# Side-chain swaps in a nanobody against a DUF982 protein

The nanobody covers a mostly helical surface on its target, a DUF982 domain-containing protein from Hyphomicrobiales. One helical stretch presents a tryptophan, a histidine, a glutamate and an arginine. Another mixes leucines with polar and charged side chains before running into a loop, and the target's N-terminus borders the site.

Target sequence: MSEKTFATPIHLKLSSKRQTVVRTVWEAHELLRQWPGRRGREYRAALQRCLDALDGLTSVNRASRCFAAAARESGLLLA

Starting nanobody: QVQLVESGGGLVQAGGSLRLSCAASGFTFPIVGDYWYRQAPGKEREWVAAIRVGNGATRYADSVKGRFTISRDNAKNTVYLQMNSLKPEDTAVYYCNVEVKVADDYYDFYWGQGTQVTVSA

The two are predicted to dock like this:
């Protein structure tokens, strides 16, 4: 509950020299607050789903899928 | 007009305690989350603690777990950071940040001006 851990960690390339692994909804939400990518439809959906998951209103898995989609939208997703 | 006013910073010896406050006023949209960040000289701003308004869930950075406690007084629309067992590496400007829900798919974030915390050896 407090950890909100993703079933599969999501790997991101934040810049040419920075990579990170996102393991929890809390970490995903923190990145979304300082998002380096485009803040389009997938970003807005991910922010909403991650916040809902932190509030216990949706599943961690749904938040994970939406976060990966936001990362893909901005070209930040590794592999 | 939206305002966030941090207070409670100061100079304290290592091992000491401080309690930061952040009073929010002028918001017309619901505050849904409160956050504390800090920025030491020459470093990037880093997240410290978070509290969700709806269910009271909290989370802390590993570096402060067990020493810091975030809390919220809903009646006063004020968030607090109780900082115990302070270390010199906690020295930074501390910023409060509030998250508001403007619409179902639109959130906004507001930053306070910051309050200095200095921990001497």
């Amino acid at each position: 509950m407090s950890e909100k851990t993703f079933a599969t960690p999501i790997h991101l390339k934040l810049s040419s020299k920075r990579q990170t692994v996102v393991r929890t909804v809390w970490e995903a939400h923190e990145l979304l607050r300082q998002w380096p990518g485009r803040r389009g439809r997938e970003y807005r959906a991910a922010l909403q789903r991650c916040l809902d998951a932190l509030d216990g209103l949706t599943s961690v898995n749904r938040a994970s899928r939406c976060f990966a989609a936001a990362a893909r939208e901005s070209g930040l997703l590794l592999a | 007009q939206v305002q966030l006013v941090e207070s409670g910073g100061g100079l304290v010896q290592a091992g000491g305690s401080l309690r930061l406050s952040c009073a929010a006023s002028g918001f017309t949209f619901p505050i849904v989350g409160d956050y504390w960040y800090r920025q030491a000289p020459g470093k990037e701003r880093e997240w410290v603690a978070a509290i969700r308004v709806g269910n009271g869930a909290t989370r802390y950075a590993d570096s402060v777990k067990g020493r810091f406690t975030i809390s919220r007084d809903n009646a006063k629309n004020t968030v607090y950071l109780q900082m115990n067992s302070l270390k010199p590496e906690d020295t930074a400007v501390y910023y409060c940040n509030v998250e508001v829900k403007v619409a179902d798919d639109y959130y906004d974030f507001y930053w306070g001006q910051g309050t200095q915390v200095t921990v001497s050896a």

All structures here are computed, and each swap's effect is inferred from the predicted interface rather than measured. Numbering is sequential along each chain, not by an antibody scheme.

At the start, the nanobody's CDR2 lies over target Trp26, Leu54 and Asp55, while CDR1 and the framework meet target His29, Glu30 and Arg33. CDR3 reaches from there across to target Arg44, Leu47, Gln48 and Leu51. Each mutant is built on and compared with the baseline, the best design so far.

## Arg59→Ile

Arg59→Ile in CDR2 is predicted to leave binding about the same. The arginine forms a salt bridge with target Glu3 and rests against target Trp26. Isoleucine keeps only the tryptophan contact, and binder Tyr37 stops leaning on target Glu30. The salt bridge therefore looks dispensable, but the starting design remains the baseline.

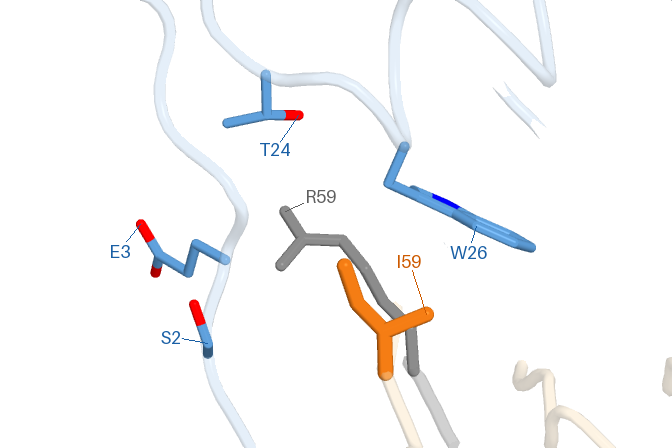
Arg59→Ile, with the old side chain in gray, the new one in orange, and target Ser2, Glu3, Thr24 and Trp26 in blue. These views use one predicted model apiece and draw its polar contacts as dashes; a bond that most other predictions lack is treated as absent in the text.

## Tyr35→Asn/Asn55→Gly/Arg59→His

Together, Tyr35→Asn/Asn55→Gly/Arg59→His are predicted to weaken binding. In the baseline, Tyr35 of CDR1 lies against target His29 and Arg33, Asn55 of CDR2 hydrogen-bonds to the backbone of target Leu54 and Asp55, and Arg59 meets target Glu3 and Trp26. The mutant cannot be placed reliably on the target, so its contacts are unknown and no single swap can be blamed.

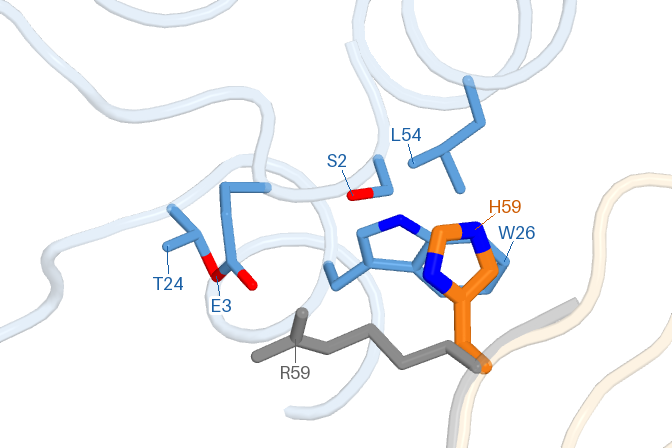
Arg59→His, with the mutant overlaid on the earlier design's pose, near target Ser2, Glu3, Thr24, Trp26 and Leu54.

## Tyr35→Ser

On its own, Tyr35→Ser is predicted to impair binding. Again the mutant's placement is uncertain. Serine keeps a hydroxyl but has no ring to cover target His29 and Arg33, which suggests that the tyrosine's bulk helps seat the nanobody.

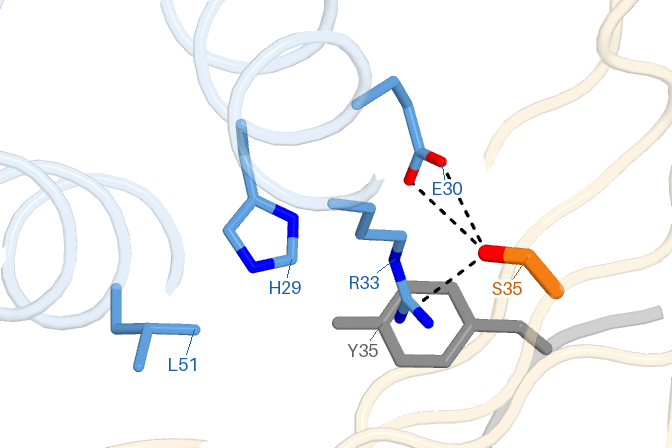
Tyr35→Ser beside target His29, Glu30, Arg33 and Leu51.

## Asp105→Ser

In CDR3, Asp105→Ser is predicted to strengthen binding. The aspartate's salt bridge to target Arg44 goes, but serine sits against that arginine and hydrogen-bonds to target Gln48 through both backbone and side chain. Binder Asp104 gives up its backbone bond to that glutamine, while binder Tyr106 settles against target Arg44 and hydrogen-bonds to it. The new fit of the loop apparently outweighs the charge pair, and this mutant becomes the baseline.

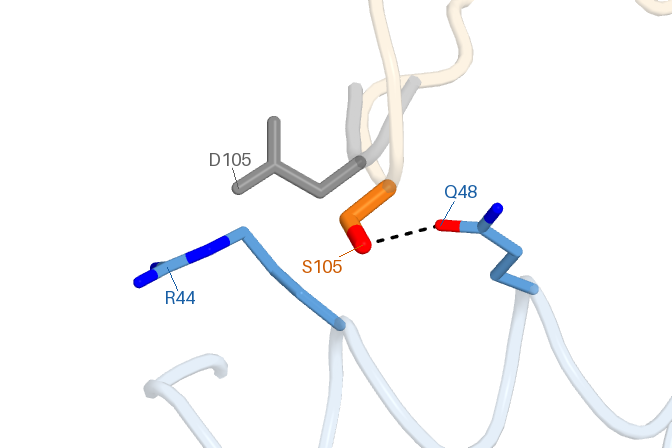
Asp105→Ser with target Arg44 and Gln48.

## Tyr106→Thr

The neighbouring swap, Tyr106→Thr, is predicted to weaken binding. Tyrosine offers target Arg44 a flat ring and a hydrogen bond, whereas threonine finds no lasting partner, probably because it is too short. Binder Trp47, in the framework, also loses touch with target Glu30. The baseline keeps Tyr106.

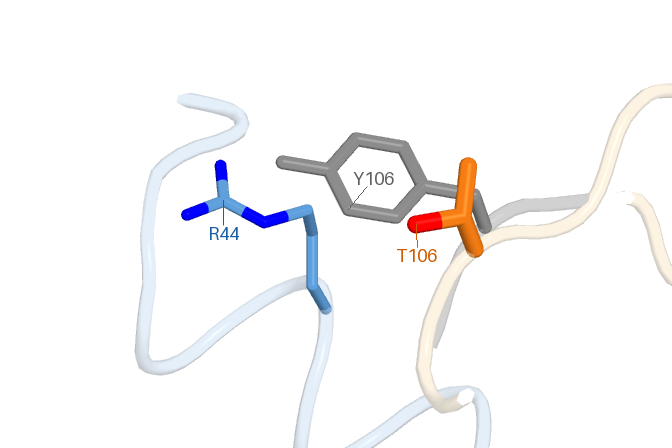
Tyr106→Thr next to target Arg44.

## Ser105→Tyr

Ser105→Tyr is predicted to improve binding. The serine's side-chain hydrogen bond to target Gln48 disappears, but the backbone bond survives, and the ring spreads across target Arg44, Ala45 and Gln48. Broader coverage of the helix is the likely benefit. Binder Trp47 parts from target Glu30 here too, so that contact seems unnecessary. Tyr105 is carried forward.

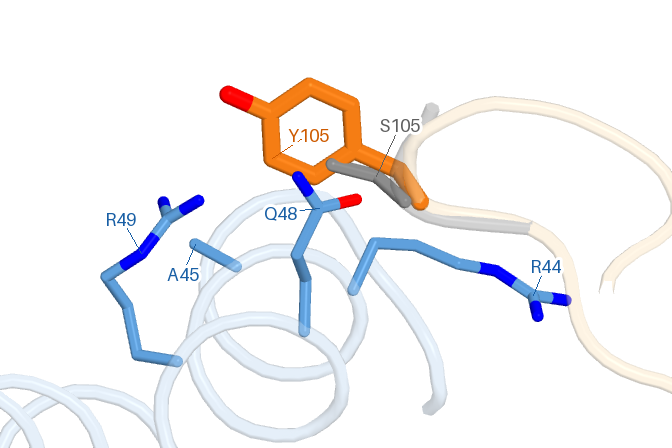
Ser105→Tyr alongside target Arg44, Ala45, Gln48 and Arg49.

## Glu99→Asp/Tyr105→Asp/Tyr106→Asp

The CDR3 combination Glu99→Asp/Tyr105→Asp/Tyr106→Asp is predicted to weaken binding greatly. In the baseline, Glu99 hydrogen-bonds to target His29, forms a salt bridge with target Arg33 and touches target Leu51. The shorter aspartate retains only the salt bridge. Where the tyrosines lie along the helix, Asp105 merely grazes target Arg44 and Gln48, and Asp106 hardly reaches that arginine. Binder Asn55 also stops resting on target Asp55.

Acidic side chains near the target's arginines seem a poor substitute for close fit, although the loss cannot be divided among the swaps. None is kept.

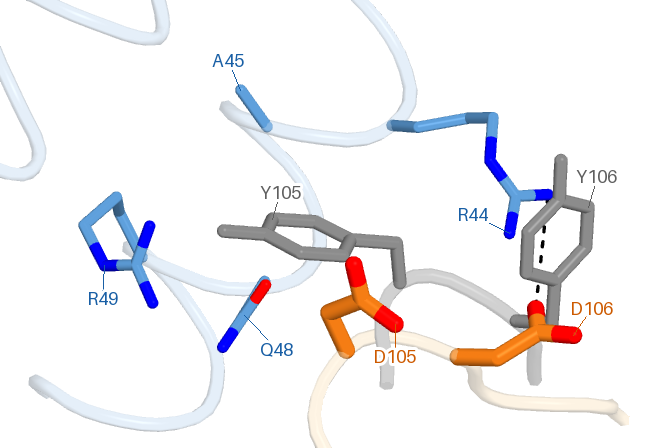
Tyr105→Asp/Tyr106→Asp with target Arg44, Ala45, Gln48 and Arg49.

## Glu99→Ser

Glu99→Ser alone is predicted to impair binding severely. Serine hydrogen-bonds to target Arg33 but reaches neither His29 nor Leu51 on the target. Binder Tyr35 picks up a hydrogen bond to that histidine, and binder Asn55 again loses its packing with target Asp55. Both shorter replacements miss the same partners, which suggests that glutamate's reach matters. Glu99 stays.

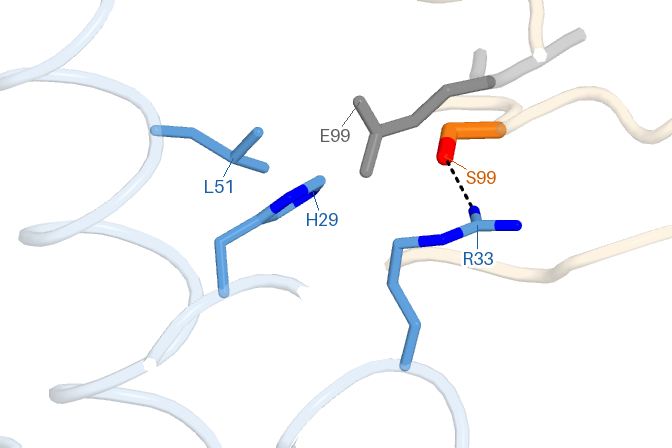
Glu99→Ser among target His29, Arg33 and Leu51.

## Phe109→Tyr

Adding a hydroxyl in CDR3 with Phe109→Tyr is predicted to strengthen binding. The ring stays against target Arg33, and the tyrosine gains a hydrogen bond to target His29. Binder contacts around the arginine shift as well: Tyr37 now leans on it in place of Tyr35, and Glu99 loses its salt bridge. The gain plausibly comes from adding a polar contact without sacrificing the ring. Tyr109 joins the baseline.

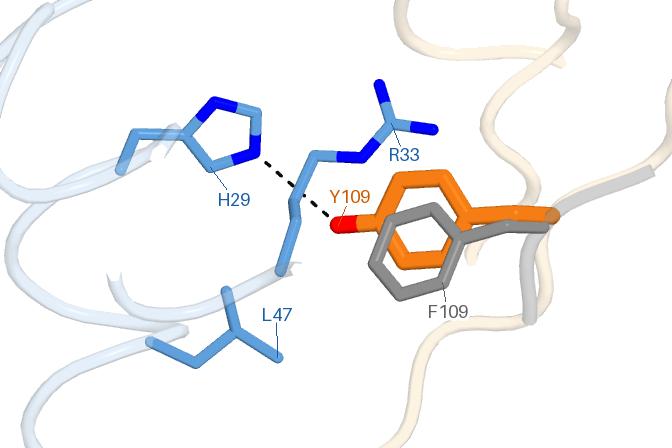
Phe109→Tyr near target His29, Arg33 and Leu47.

## Tyr35→Asn

Tyr35→Asn, now by itself, is predicted to weaken binding. The tyrosine rests on target His29, whereas asparagine only brushes target Arg33, and binder Tyr109 loses its hydrogen bond to the histidine. As with serine, a small polar group seems unable to stand in for the ring, so Tyr35 remains.

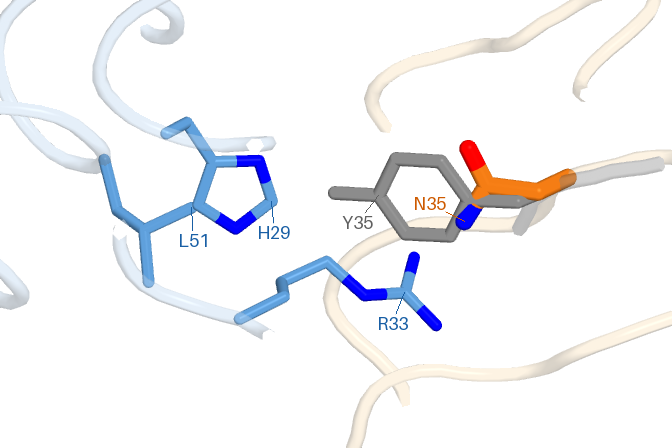
Tyr35→Asn beside target His29, Arg33 and Leu51.

## Tyr109→His

The Tyr109→His swap is predicted to impair binding. Histidine makes no hydrogen bond to target His29 and only glancing contact with target Arg33, although binder Tyr35 returns to that arginine. The smaller, more polar ring probably cannot serve both target residues. The baseline is unchanged.

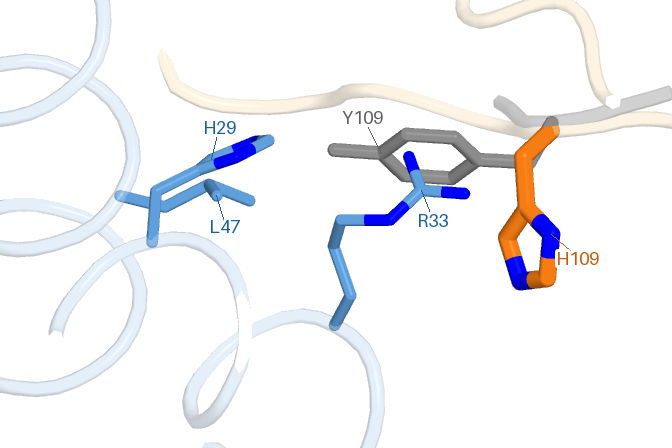
Tyr109→His near target His29, Arg33 and Leu47.

## Arg52→Trp

In CDR2, Arg52→Trp is predicted to weaken binding sharply. Arginine lies against target Trp26 and Leu54 and forms a salt bridge with target Asp55. Tryptophan touches target Trp26, Leu51 and Asp55, but offers the aspartate only a neutral hydrogen bond. Elsewhere in the binder, Asn55 loses its bond to that aspartate's backbone, Tyr37 loses its packing against target Glu30 and Arg33, and Tyr35 regains contact with the latter.

The lost charge and a bulky ring that disturbs other contacts could both contribute. Arg52 is retained.

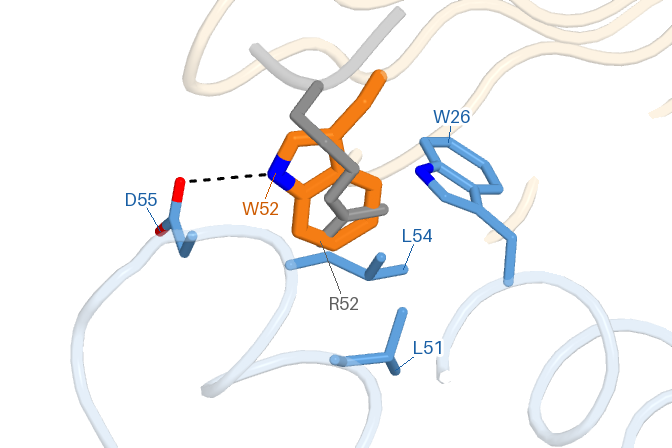
Arg52→Trp with target Trp26, Leu51, Leu54 and Asp55.

## Asn97→His

At the base of CDR3, Asn97→His is predicted to impair binding. Histidine preserves the hydrogen bond to target Arg33 and adds packing against it, so the local contacts do not explain the result. Binder Tyr109 does lose its bond to target His29, possibly a sign of crowding. Asn97 stays.

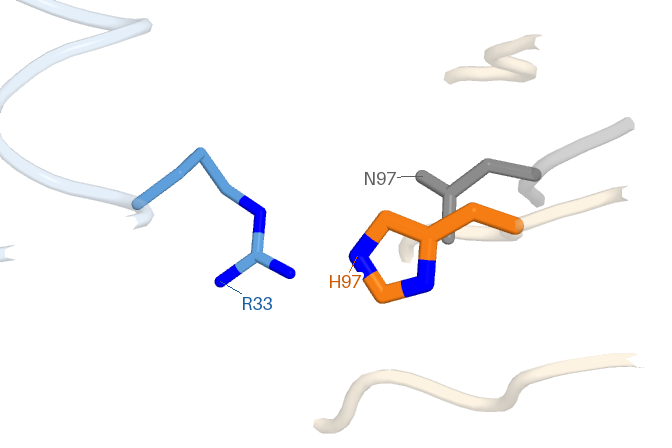
Asn97→His next to target Arg33.

## Lys101→Ile

Lys101→Ile, also in CDR3, is predicted to weaken binding. Lysine only skims target Gln48 and isoleucine makes no consistent contact, which leaves little direct explanation. The bond from binder Tyr109 to target His29 again disappears, so an indirect effect on the loop is possible. The swap is dropped.

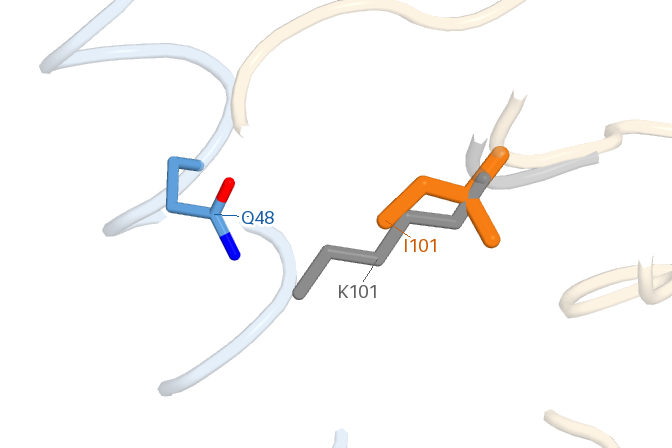
Lys101→Ile near target Gln48.

## Tyr107→Arg

Changing CDR3 by Tyr107→Arg is predicted to impair binding. Tyrosine covers target Leu47, Gln48 and Leu51, and arginine keeps only Leu51. In the rest of the loop, Glu99 loses its bond to target His29, Tyr105 its backbone bond to target Gln48, and Tyr106 its contact with target Arg44. New contacts from binder Asp104 to the glutamine and binder Tyr109 to the histidine do not compensate. This leucine-rich patch appears to suit a ring better than a flexible cation, and Tyr107 remains.

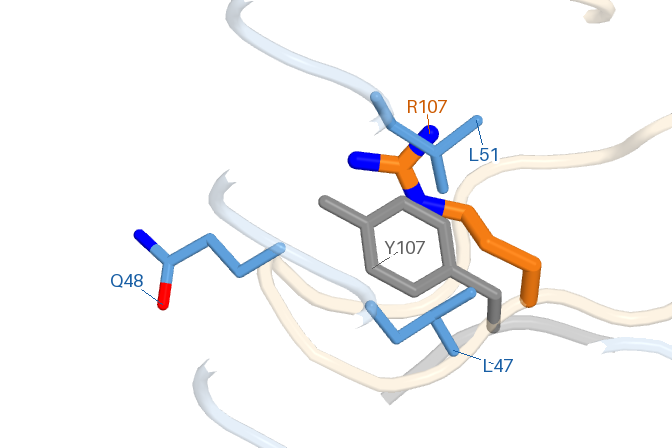
Tyr107→Arg with target Leu47, Gln48 and Leu51.

## Gly54→Leu/Ala57→Leu/Arg59→Leu

The CDR2 combination Gly54→Leu/Ala57→Leu/Arg59→Leu is predicted to improve binding. Where glycine has no stable contact, binder Leu54 meets target Asp55 and Leu57. Where alanine only brushes target Trp26 and Leu54, binder Leu57 sits against target Leu54. Binder Leu59 stays on target Trp26 and gives up the salt bridge to target Glu3.

Binder Tyr35 and Trp47 also close against target Trp26 as binder Arg52 leaves it, and binder Tyr107 gains a hydrogen bond to target Gln48. Binder Tyr37 stops leaning on target Arg33, and binder Tyr109 loses its bond to target His29, so that bond is evidently not essential. Fuller nonpolar coverage probably explains the gain, but the credit belongs to the set, which is carried forward whole.

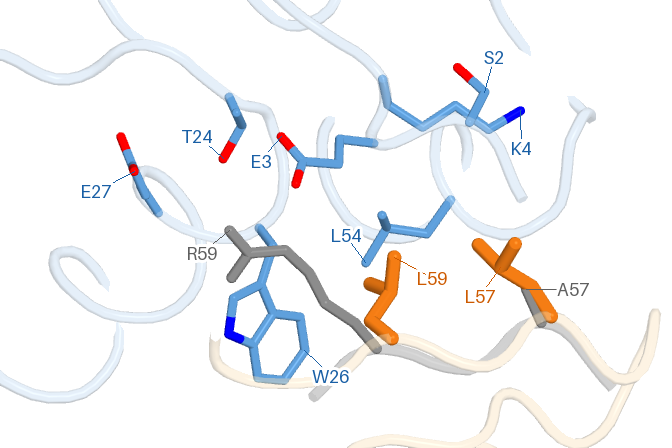
Ala57→Leu/Arg59→Leu with target Ser2, Glu3, Lys4, Thr24, Trp26, Glu27 and Leu54.

## The resulting nanobody

The best design carries Gly54→Leu/Ala57→Leu/Arg59→Leu/Asp105→Tyr/Phe109→Tyr. Together these swaps are predicted to strengthen binding greatly over the start, and the interface is modelled with confidence.

Final sequence: QVQLVESGGGLVQAGGSLRLSCAASGFTFPIVGDYWYRQAPGKEREWVAAIRVLNGLTLYADSVKGRFTISRDNAKNTVYLQMNSLKPEDTAVYYCNVEVKVADYYYDYYWGQGTQVTVSA

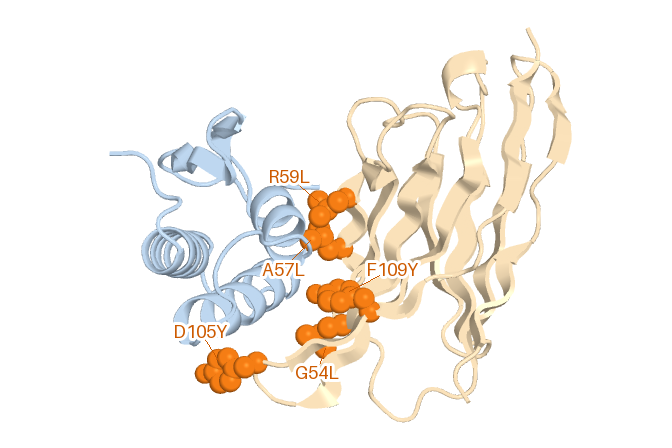
The whole final complex, with the target in pale blue, the binder in pale orange and the side chains that differ from the start as orange spheres.

## What this target wants from a binder

The predictions favor aromatic side chains laid across the helices. Binder tyrosines at 105, 106 and 107 cover the target from Arg44 to Leu51, while those at 35 and 109 cover target Trp26, His29 and Arg33. In CDR2, leucines at 54, 57 and 59 are favored as a group, over the target's Trp26, Leu54 and Leu57.

Among polar binder residues, the predictions favor a glutamate at 99 long enough to reach target His29 and Leu51, an arginine at 52 paired with target Asp55, and a compact asparagine at 97 bonded to target Arg33. Binder Tyr37 and Asn55 supply further hydrogen bonds, though neither is tested alone, and Lys101 is preferred to isoleucine for unclear reasons.

They argue against shortening binder positions 35, 99 or 106, and against tryptophan at 52, histidine at 97 or 109, and arginine at 107. Charge pairing alone is a poor guide, since the salt bridges from binder positions 59 and 105 can be given up. On this surface the predictions favor close coverage, with polar groups that reach their partners.